The surface this nanobody covered on its target, a jacalin-type lectin domain-containing protein from leotiomyceta, was made mostly of β-strands, with a few loop residues alongside. Aromatic side chains lay among acidic and basic ones, and stretches of backbone were open to hydrogen bonding.

Target sequence: MVKKGTAVGGNGGGPFELSHGNTPVEQVDVWYGSGSGAPVEKYTVLKGIRVRWAGGDLSRPAGSCPQGEQERILHTSFDFDRNGNDPLDWMDIYGSASRADSLRLVTRREKDYFEAGGIGGTKTAQHGEGRKLCGFYGRAGDDIDQLGAIFSD

Starting nanobody: EVQLVESGGRLVRTGGSLRLSCAASGFTRSPIVMGWFRQAPGKEREVVAAINRRGTSTWHADSVKGRFTISRDNAKNTVYLQMNSLKPEDTAVYYCAAKVDPRSGRFSYDYWGQGTQVTVSS

Folding the sequences together gives this model.
Amino acid sequence: MVKKGTAVGGNGGGPFELSHGNTPVEQVDVWYGSGSGAPVEKYTVLKGIRVRWAGGDLSRPAGSCPQGEQERILHTSFDFDRNGNDPLDWMDIYGSASRADSLRLVTRREKDYFEAGGIGGTKTAQHGEGRKLCGFYGRAGDDIDQLGAIFSD
Amino acid sequence: EVQLVESGGRLVRTGGSLRLSCAASGFTRSPIVMGWFRQAPGKEREVVAAINRRGTSTWHADSVKGRFTISRDNAKNTVYLQMNSLKPEDTAVYYCAAKVDPRSGRFSYDYWGQGTQVTVSS
């Protein structure tokens, strides 16, 4: 059974969904930097996201996911335990009515911590209700305009 | 007792490089995040970079992107900040900090070092 967390952000960009059935995410790649265009350029925001699922399949990119290093866009990634022994405990997405600024997460057993994005916005918790993180959805263009998590049994 | 001891701060010229170190000791369990903050005279303390326990995830402030790199050596319980292409506006006291409580605010850290002065001259 699939559950989507409450999306954070606005209606810019076009819709995307990164899911692969009920397959859990094993790696999250996040790009962040200055927002595209006024007034968002004042903020550091999420610009791109990509996942790799258990078994090795790689999602298409959402938003801007430049290969290699770029001065204006930072890239960071997080790997879950590939045997599934330390799944997500919780995830928060920060943003506003028009932006998705950052996310942070913690794993259940080791309390391994990850954060990516800017320091702005307000928190919206992503409630999986004991389900595993299986993807992300939202809206994207040059930035991630809207982001929510996807959970599945 | 928990201690964070920074070292490596000194005077350098614009365009120069410097590596800061933070030795951590006294933790019963390694902090979930280690970070570098800085405070210039008359300004608020600001986060510069952060790294998780495994060293697999890093965060850098936009103002230091491409110039500073946080890293860690878990065998030595030491976190580093490699600072390249230094500018006068990087002049500040640099603090090492550790987070042990994952539920605290996003950049709320539980333990702090005493700081090390970095001065970048023209």

The structures and binding outcomes here were all predicted by computer, and none was measured. Numbering runs sequentially along each chain and follows no antibody scheme. Each step was made on the working design, meaning the best variant up to that point, and compared with it.

The first step was Ile32 to Val in CDR1, where the isoleucine had only grazed the target's Lys111 and Tyr113. With valine, the modelled complex appeared more stable than the starting one, and the replacement was carried forward. Val32 settled against target Lys111, so a side chain one carbon smaller may have let the loop sit more comfortably.

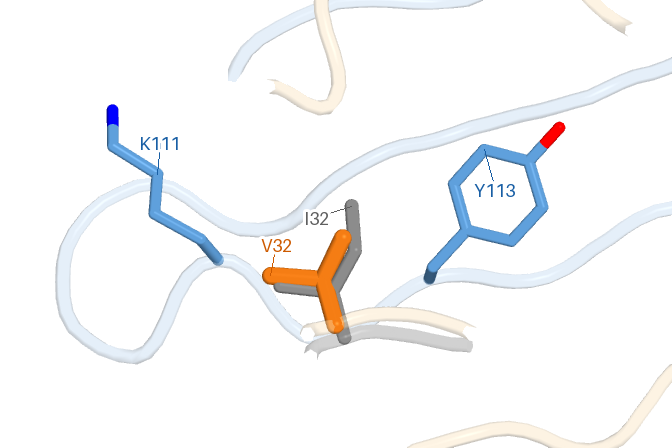
Ile32 to Val, with the old side chain in gray, the new one in orange, and target Lys111 and Tyr113 in blue. Each close-up shows one of several predicted models, with close polar atoms joined by dashes; the text counts only contacts that most of the models share.

Next came Ser104 to Thr in CDR3, at a residue whose backbone hydrogen-bonded to target Arg104. The predicted effect on binding was about neutral, and serine stayed. Threonine kept the bond, as one might expect of a main-chain contact. Binder Pro102 gained contacts with target Trp90, Arg104 and Tyr113, but these brought no evident benefit.

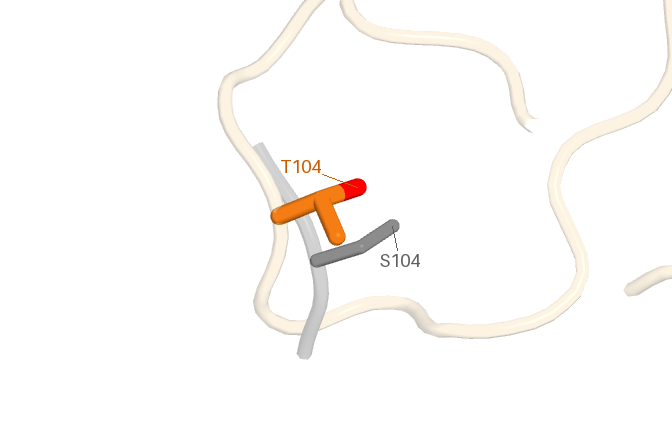
Ser104 to Thr, with no target residue near enough to be drawn.

Arg29 to Tyr changed a CDR1 residue that held target Glu110 through a salt bridge and a hydrogen bond to its backbone. Computed affinity roughly matched that of the working design, which kept its arginine. Tyr29 made no lasting contact with the target, suggesting that the ion pair had contributed little, as is common when water competes for the charges.

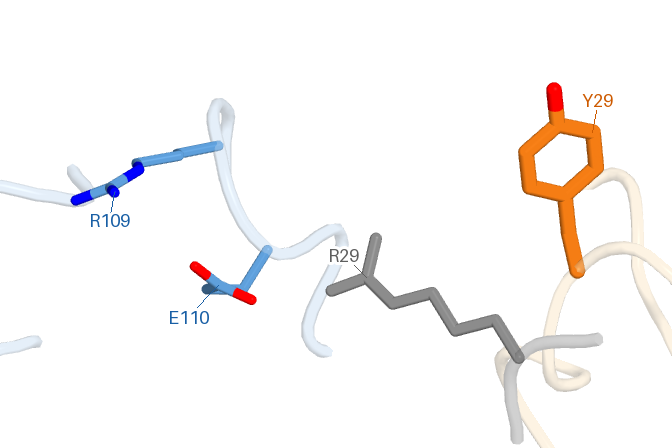
Arg29 to Tyr beside target Arg109 and Glu110.

In CDR2, Asn52 to Leu replaced a hydrogen-bond partner of target Asp112. The resulting complex was predicted to be far looser, and leucine was dropped. It lay against target Tyr113, Phe114 and Glu115, but binder Thr58 lost its backbone bond to target Thr76, and binder Trp59 came away from target Tyr32 and Glu115. Fitting a branched, nonpolar group against this strand probably disturbed the rest of the loop.

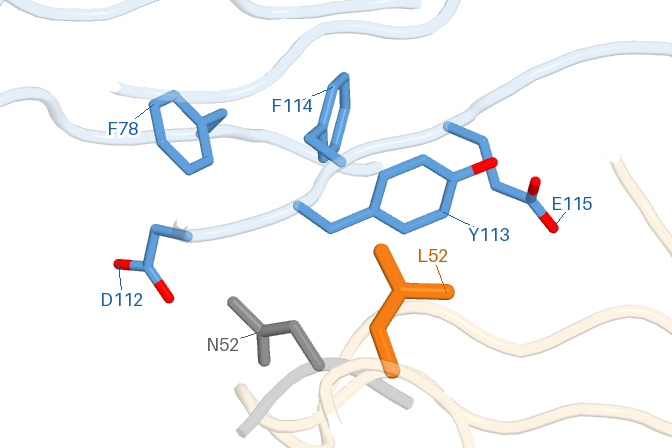
Asn52 to Leu with target Phe78 and Asp112 through Glu115.

Arg103 to Phe altered the CDR3 residue resting on target Trp90. Carrying phenylalanine, the complex appeared less stable in the model, so arginine remained. The ring still met that tryptophan, while binder Lys65 lost a bond to the backbone of target Glu71. A positive charge may suit this spot better, since tryptophan interacts well with cations and acidic target residues lay nearby.

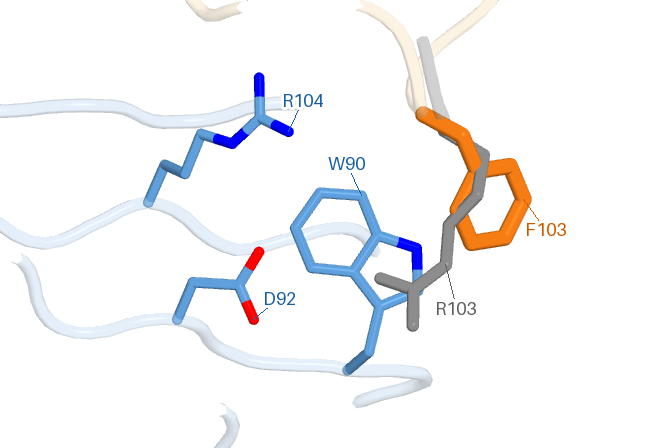
Arg103 to Phe near target Trp90, Asp92 and Arg104.

Also in CDR3 was Arg106 to Ser. The arginine had formed a salt bridge with target Glu115, leaned on target Arg104, and hydrogen-bonded to the target's Ser102 and Gly118 backbone. The computed effect was strongly detrimental, and the replacement was set aside. Serine offered only a hydrogen bond to target Arg104, and binder Trp59 and His60 lost contacts too. It presumably lacked both the reach and the charge to tie these target residues together.

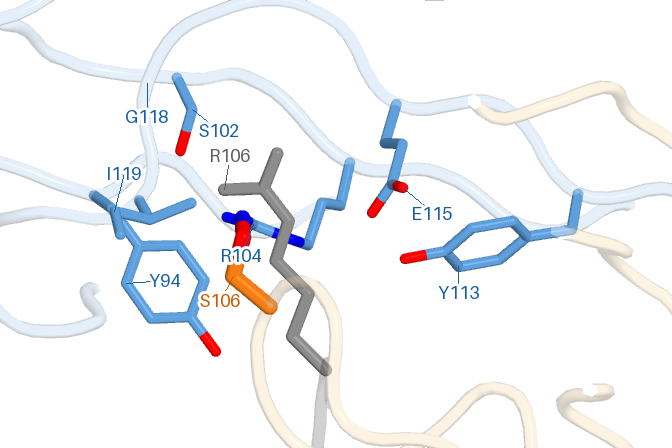
Arg106 to Ser among target residues including Ser102, Arg104, Glu115 and Gly118.

The following step paired Ser57 to Gly in CDR2 with Pro102 to Ala in CDR3. The serine had bonded to the backbone of target Ser77 and touched target Phe114, while the proline sat against target Val106. Predicted affinity decreased, and neither replacement was kept. Alanine preserved the proline's contact, but glycine only brushed the serine's partners, and binder Asn52 lost its bond to target Asp112. Both changes tend to make a loop more flexible, and either could have been responsible.

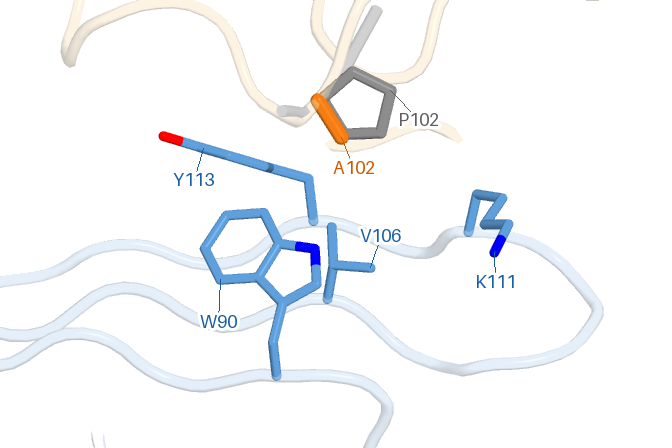
Pro102 to Ala with target Trp90, Val106, Lys111 and Tyr113.

Ala50 to Arg lengthened a CDR2 side chain that had scarcely reached target Glu115. The modelled complex was likely no tighter or looser than before, so alanine stayed. Arg50 formed a salt bridge with that glutamate, but binder Trp59 lost contact with it, and binder Asn52 and Thr58 lost their hydrogen bonds to the target. The gains and losses may simply have cancelled.

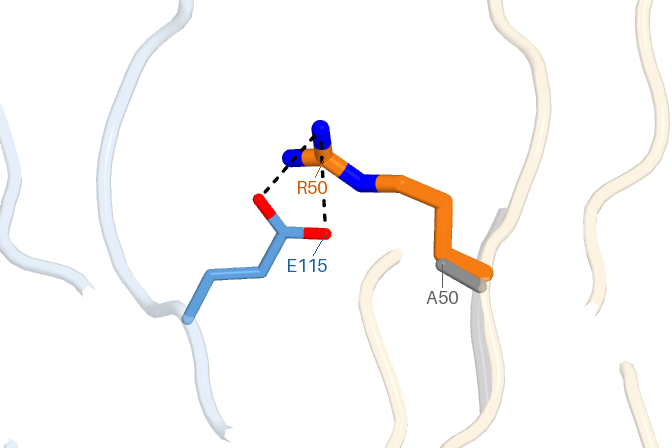
Ala50 to Arg next to target Glu115.

Arg29 to Tyr was then combined with Asn52 to Trp, replacing partners of target Glu110 and Asp112, respectively. With this pair, the predicted complex appeared far less stable, and the working design was left alone. Tyr29 again found no steady partner. Trp52 spread over target Tyr113, Phe114 and Glu115 and bonded to the Tyr113 backbone, while binder Trp59 lost its contact with target Glu115. Since Arg29 to Tyr had been neutral alone, the bulky tryptophan was the likelier cause.

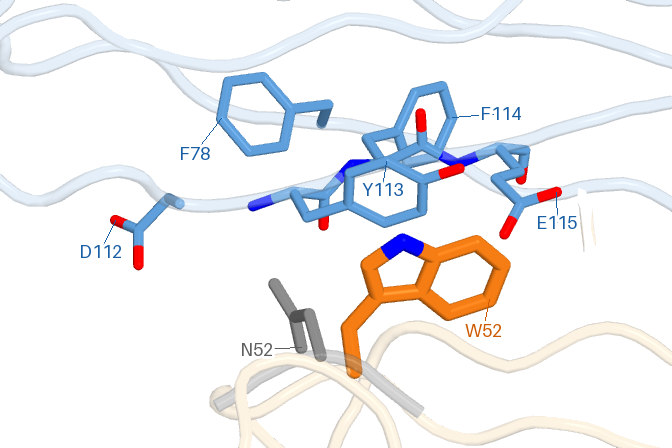
Asn52 to Trp alongside target Phe78 and Asp112 through Glu115.

Gly105 to Pro changed a CDR3 residue in glancing contact with target Arg104. The predicted effect on binding was favorable, and proline joined Val32 in the working design. Its own contact was just as faint, but binder Val32, Lys99 and Pro102 all now met target Tyr113. Proline restricts the backbone, so it may have held CDR3 in a shape that fitted around that ring.

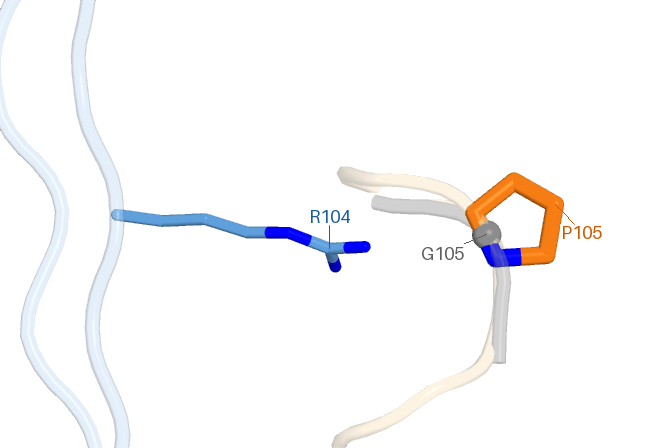
Gly105 to Pro beside target Arg104.

Lys99 to Val replaced a CDR3 lysine that lay against target Tyr113 and close to the like charge of target Arg104. Computed affinity fell sharply, and lysine was retained. Valine made no persistent target contact, and binder Val32 also parted from target Tyr113. The long lysine side chain apparently did more for packing around the tyrosine than its charge cost in repulsion.

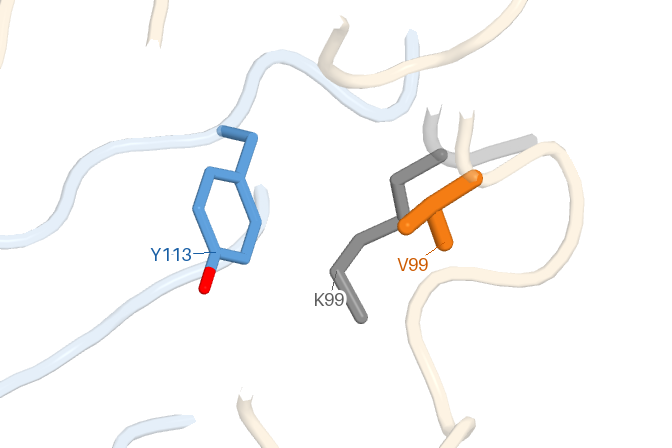
Lys99 to Val with target Tyr113.

With Arg103 to Trp, the arginine being replaced both rested on target Trp90 and, in this working design, formed a salt bridge with target Asp89. The complex was predicted to be looser, so arginine stayed. Tryptophan kept the ring contact but not the salt bridge, and binder Pro102 lost touch with target Tyr113. Together with the phenylalanine result, this suggested that aromatic packing could not stand in for the charge.

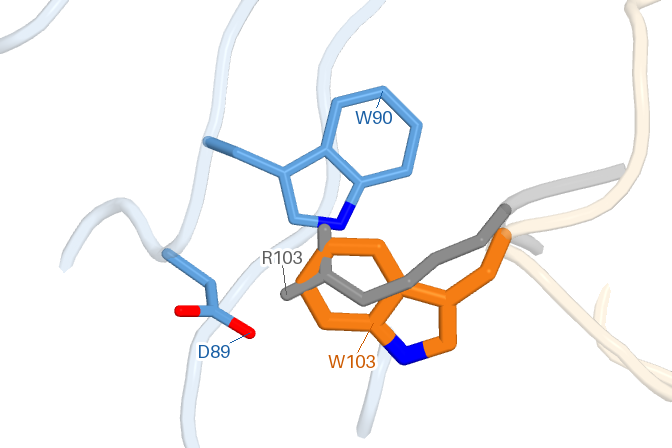
Arg103 to Trp near target Asp89 and Trp90.

Arg53 to Tyr in CDR2 came with Ser104 to Gln in CDR3. The arginine had bonded to the backbone of target Glu110, and the serine's backbone to target Arg104. Carrying both, the modelled complex appeared less stable, and neither was adopted. Glutamine preserved the main-chain bond, whereas Tyr53 had no steady contact and binder Arg54 lost its bond to the backbone of target Asp79. That pointed toward position 53, although neither replacement was tested alone.

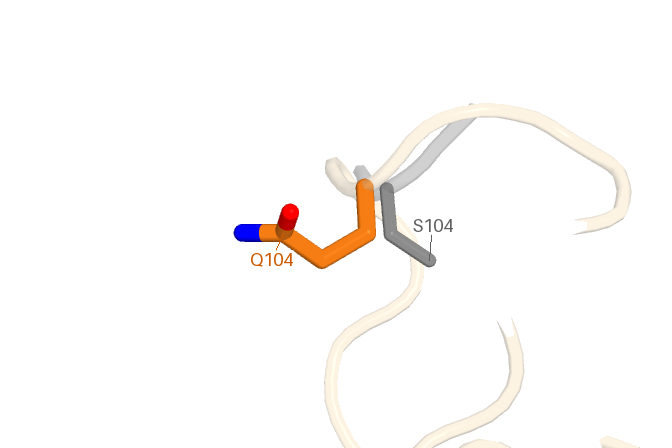
Ser104 to Gln, with no target residue within drawing distance.

Asn52 to Ile put a β-branched side chain in place of the amide bonded to target Asp112. The expected effect on binding was severely detrimental, and asparagine remained. Isoleucine contacted target Tyr113, Phe114 and Glu115, but the nanobody shifted, and its Arg53, Arg54 and Ser57 all lost hydrogen bonds to the target backbone. As with leucine, local hydrophobic contact seemed to come at the expense of the surrounding loop.

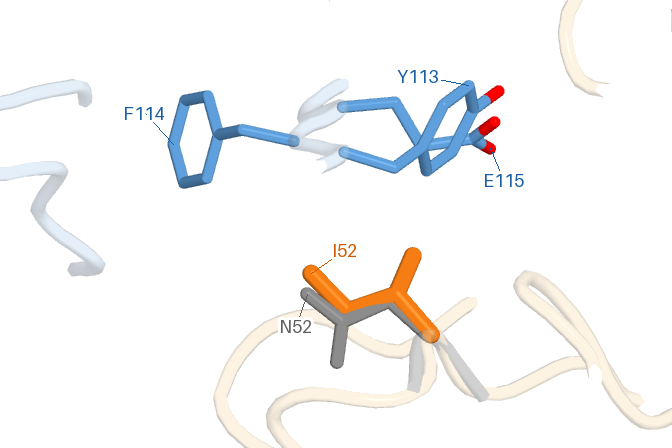
Asn52 to Ile with target Tyr113, Phe114 and Glu115, the old binder overlaid on the new pose.

Thr58 to Ile in CDR2 was paired with Asp101 to Asn in CDR3. The threonine's backbone had bonded to target Thr76, while the aspartate had no regular partner on the target. Predicted affinity increased, and both entered the working design. Ile58 only skimmed target Tyr32 and Asn101 made no steady contact, so their own contacts did not explain the gain. The nanobody did move: its Arg53 gained a salt bridge with target Asp112, its Asn52 switched from that aspartate to the backbone and side of target Tyr113, and its Ser57 left target Ser77 and Phe114. The new seating may have helped, but neither replacement could be credited separately.

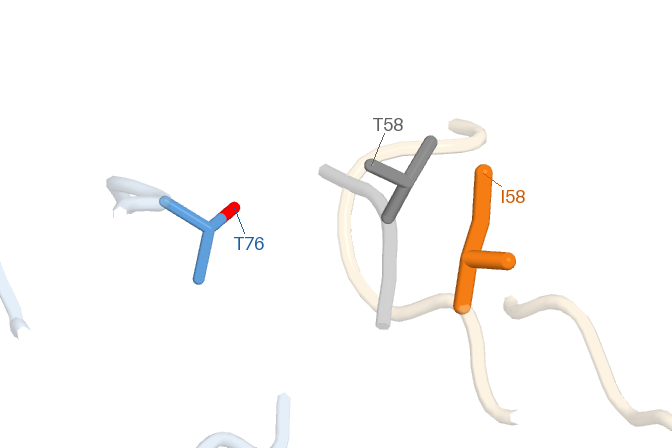
Thr58 to Ile beside target Thr76.

Another pair was Thr56 to Asn in CDR2 and Arg106 to Pro in CDR3. The threonine had touched target Phe114 and bonded through its backbone to target Thr76, and the arginine had engaged target Ser102, Glu115 and Ile119. The computed complex was likely much looser, and both were discarded. In a shifted pose, Asn56 made only faint contacts, and Pro106 lay against target Tyr94 and Arg104. Losing the arginine's salt bridge and hydrogen bond plausibly mattered, given the earlier serine result, though Asn56 may have contributed.

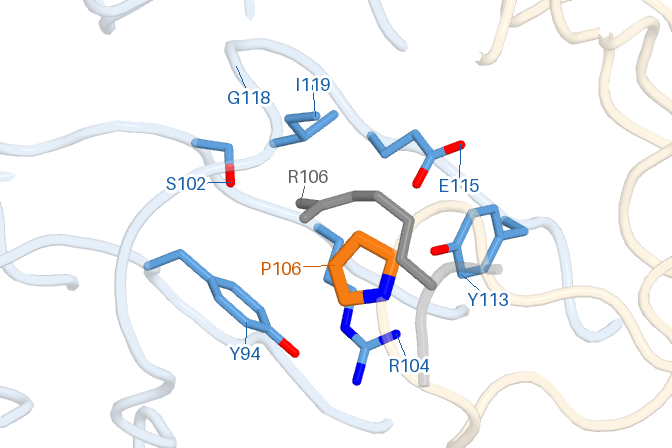
Arg106 to Pro among target residues including Tyr94, Ser102, Arg104, Glu115 and Ile119.

Asn52 to Trp was also tried with Arg54 to Lys, both in CDR2. The asparagine had touched target Tyr113 and bonded to its backbone. The arginine had contacted target Phe78, bonded to the backbone of target Asp79 and formed a salt bridge with target Asp112. With these replacements, the modelled complex appeared far less stable, and neither was kept. Lysine reproduced the arginine's contacts, whereas Trp52 pressed on target Tyr113 and Glu115 without the backbone bond, and binder Thr56 and Ser57 lost hydrogen bonds. Bulk at position 52 was again the likelier explanation.

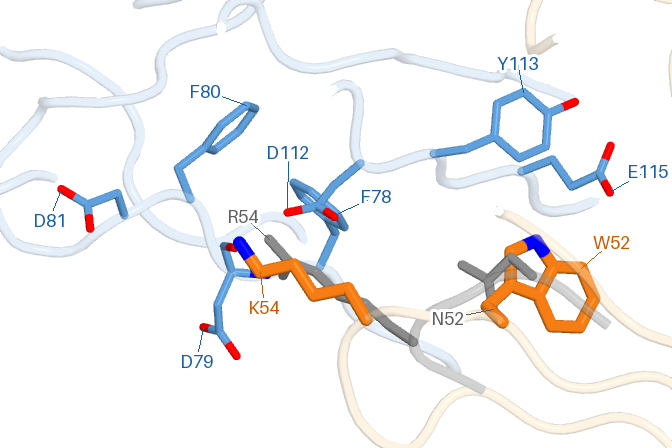
Arg54 to Lys and Asn52 to Trp, with target residues including Phe78, Asp79, Asp112, Tyr113 and Glu115.

The best design of the series carried Ile32 to Val, Thr58 to Ile, Asp101 to Asn and Gly105 to Pro. Its predicted binding was far better than that of the start, and its interface was modelled with confidence.

Final nanobody: EVQLVESGGRLVRTGGSLRLSCAASGFTRSPVVMGWFRQAPGKEREVVAAINRRGTSIWHADSVKGRFTISRDNAKNTVYLQMNSLKPEDTAVYYCAAKVNPRSPRFSYDYWGQGTQVTVSS

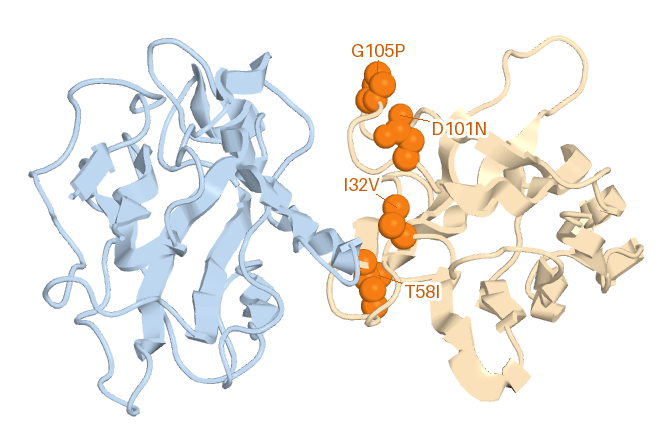
The whole final complex, with the target in pale blue, the binder in pale orange and the side chains that differ from the start as orange spheres.

Overall, the predictions favored a binder that held the target strand from Asp112 to Glu115 with both CDR2 and CDR3. On the binder, that meant a compact, polar asparagine at 52, an arginine at 106 to reach target Glu115 and Ser102, and a long lysine at 99. They also preferred arginine at binder position 103, against target Trp90, and probably positive side chains at 53 and 54, near target Glu110 and Asp112. The predicted gains came from residues with modest direct contact or none: valine at 32, proline at 105, and isoleucine at 58 together with asparagine at 101. The changes they argued against were larger hydrophobic residues at 52, aromatic rings at 103, short uncharged side chains at 99 or 106, and glycine at 57 combined with alanine at 102.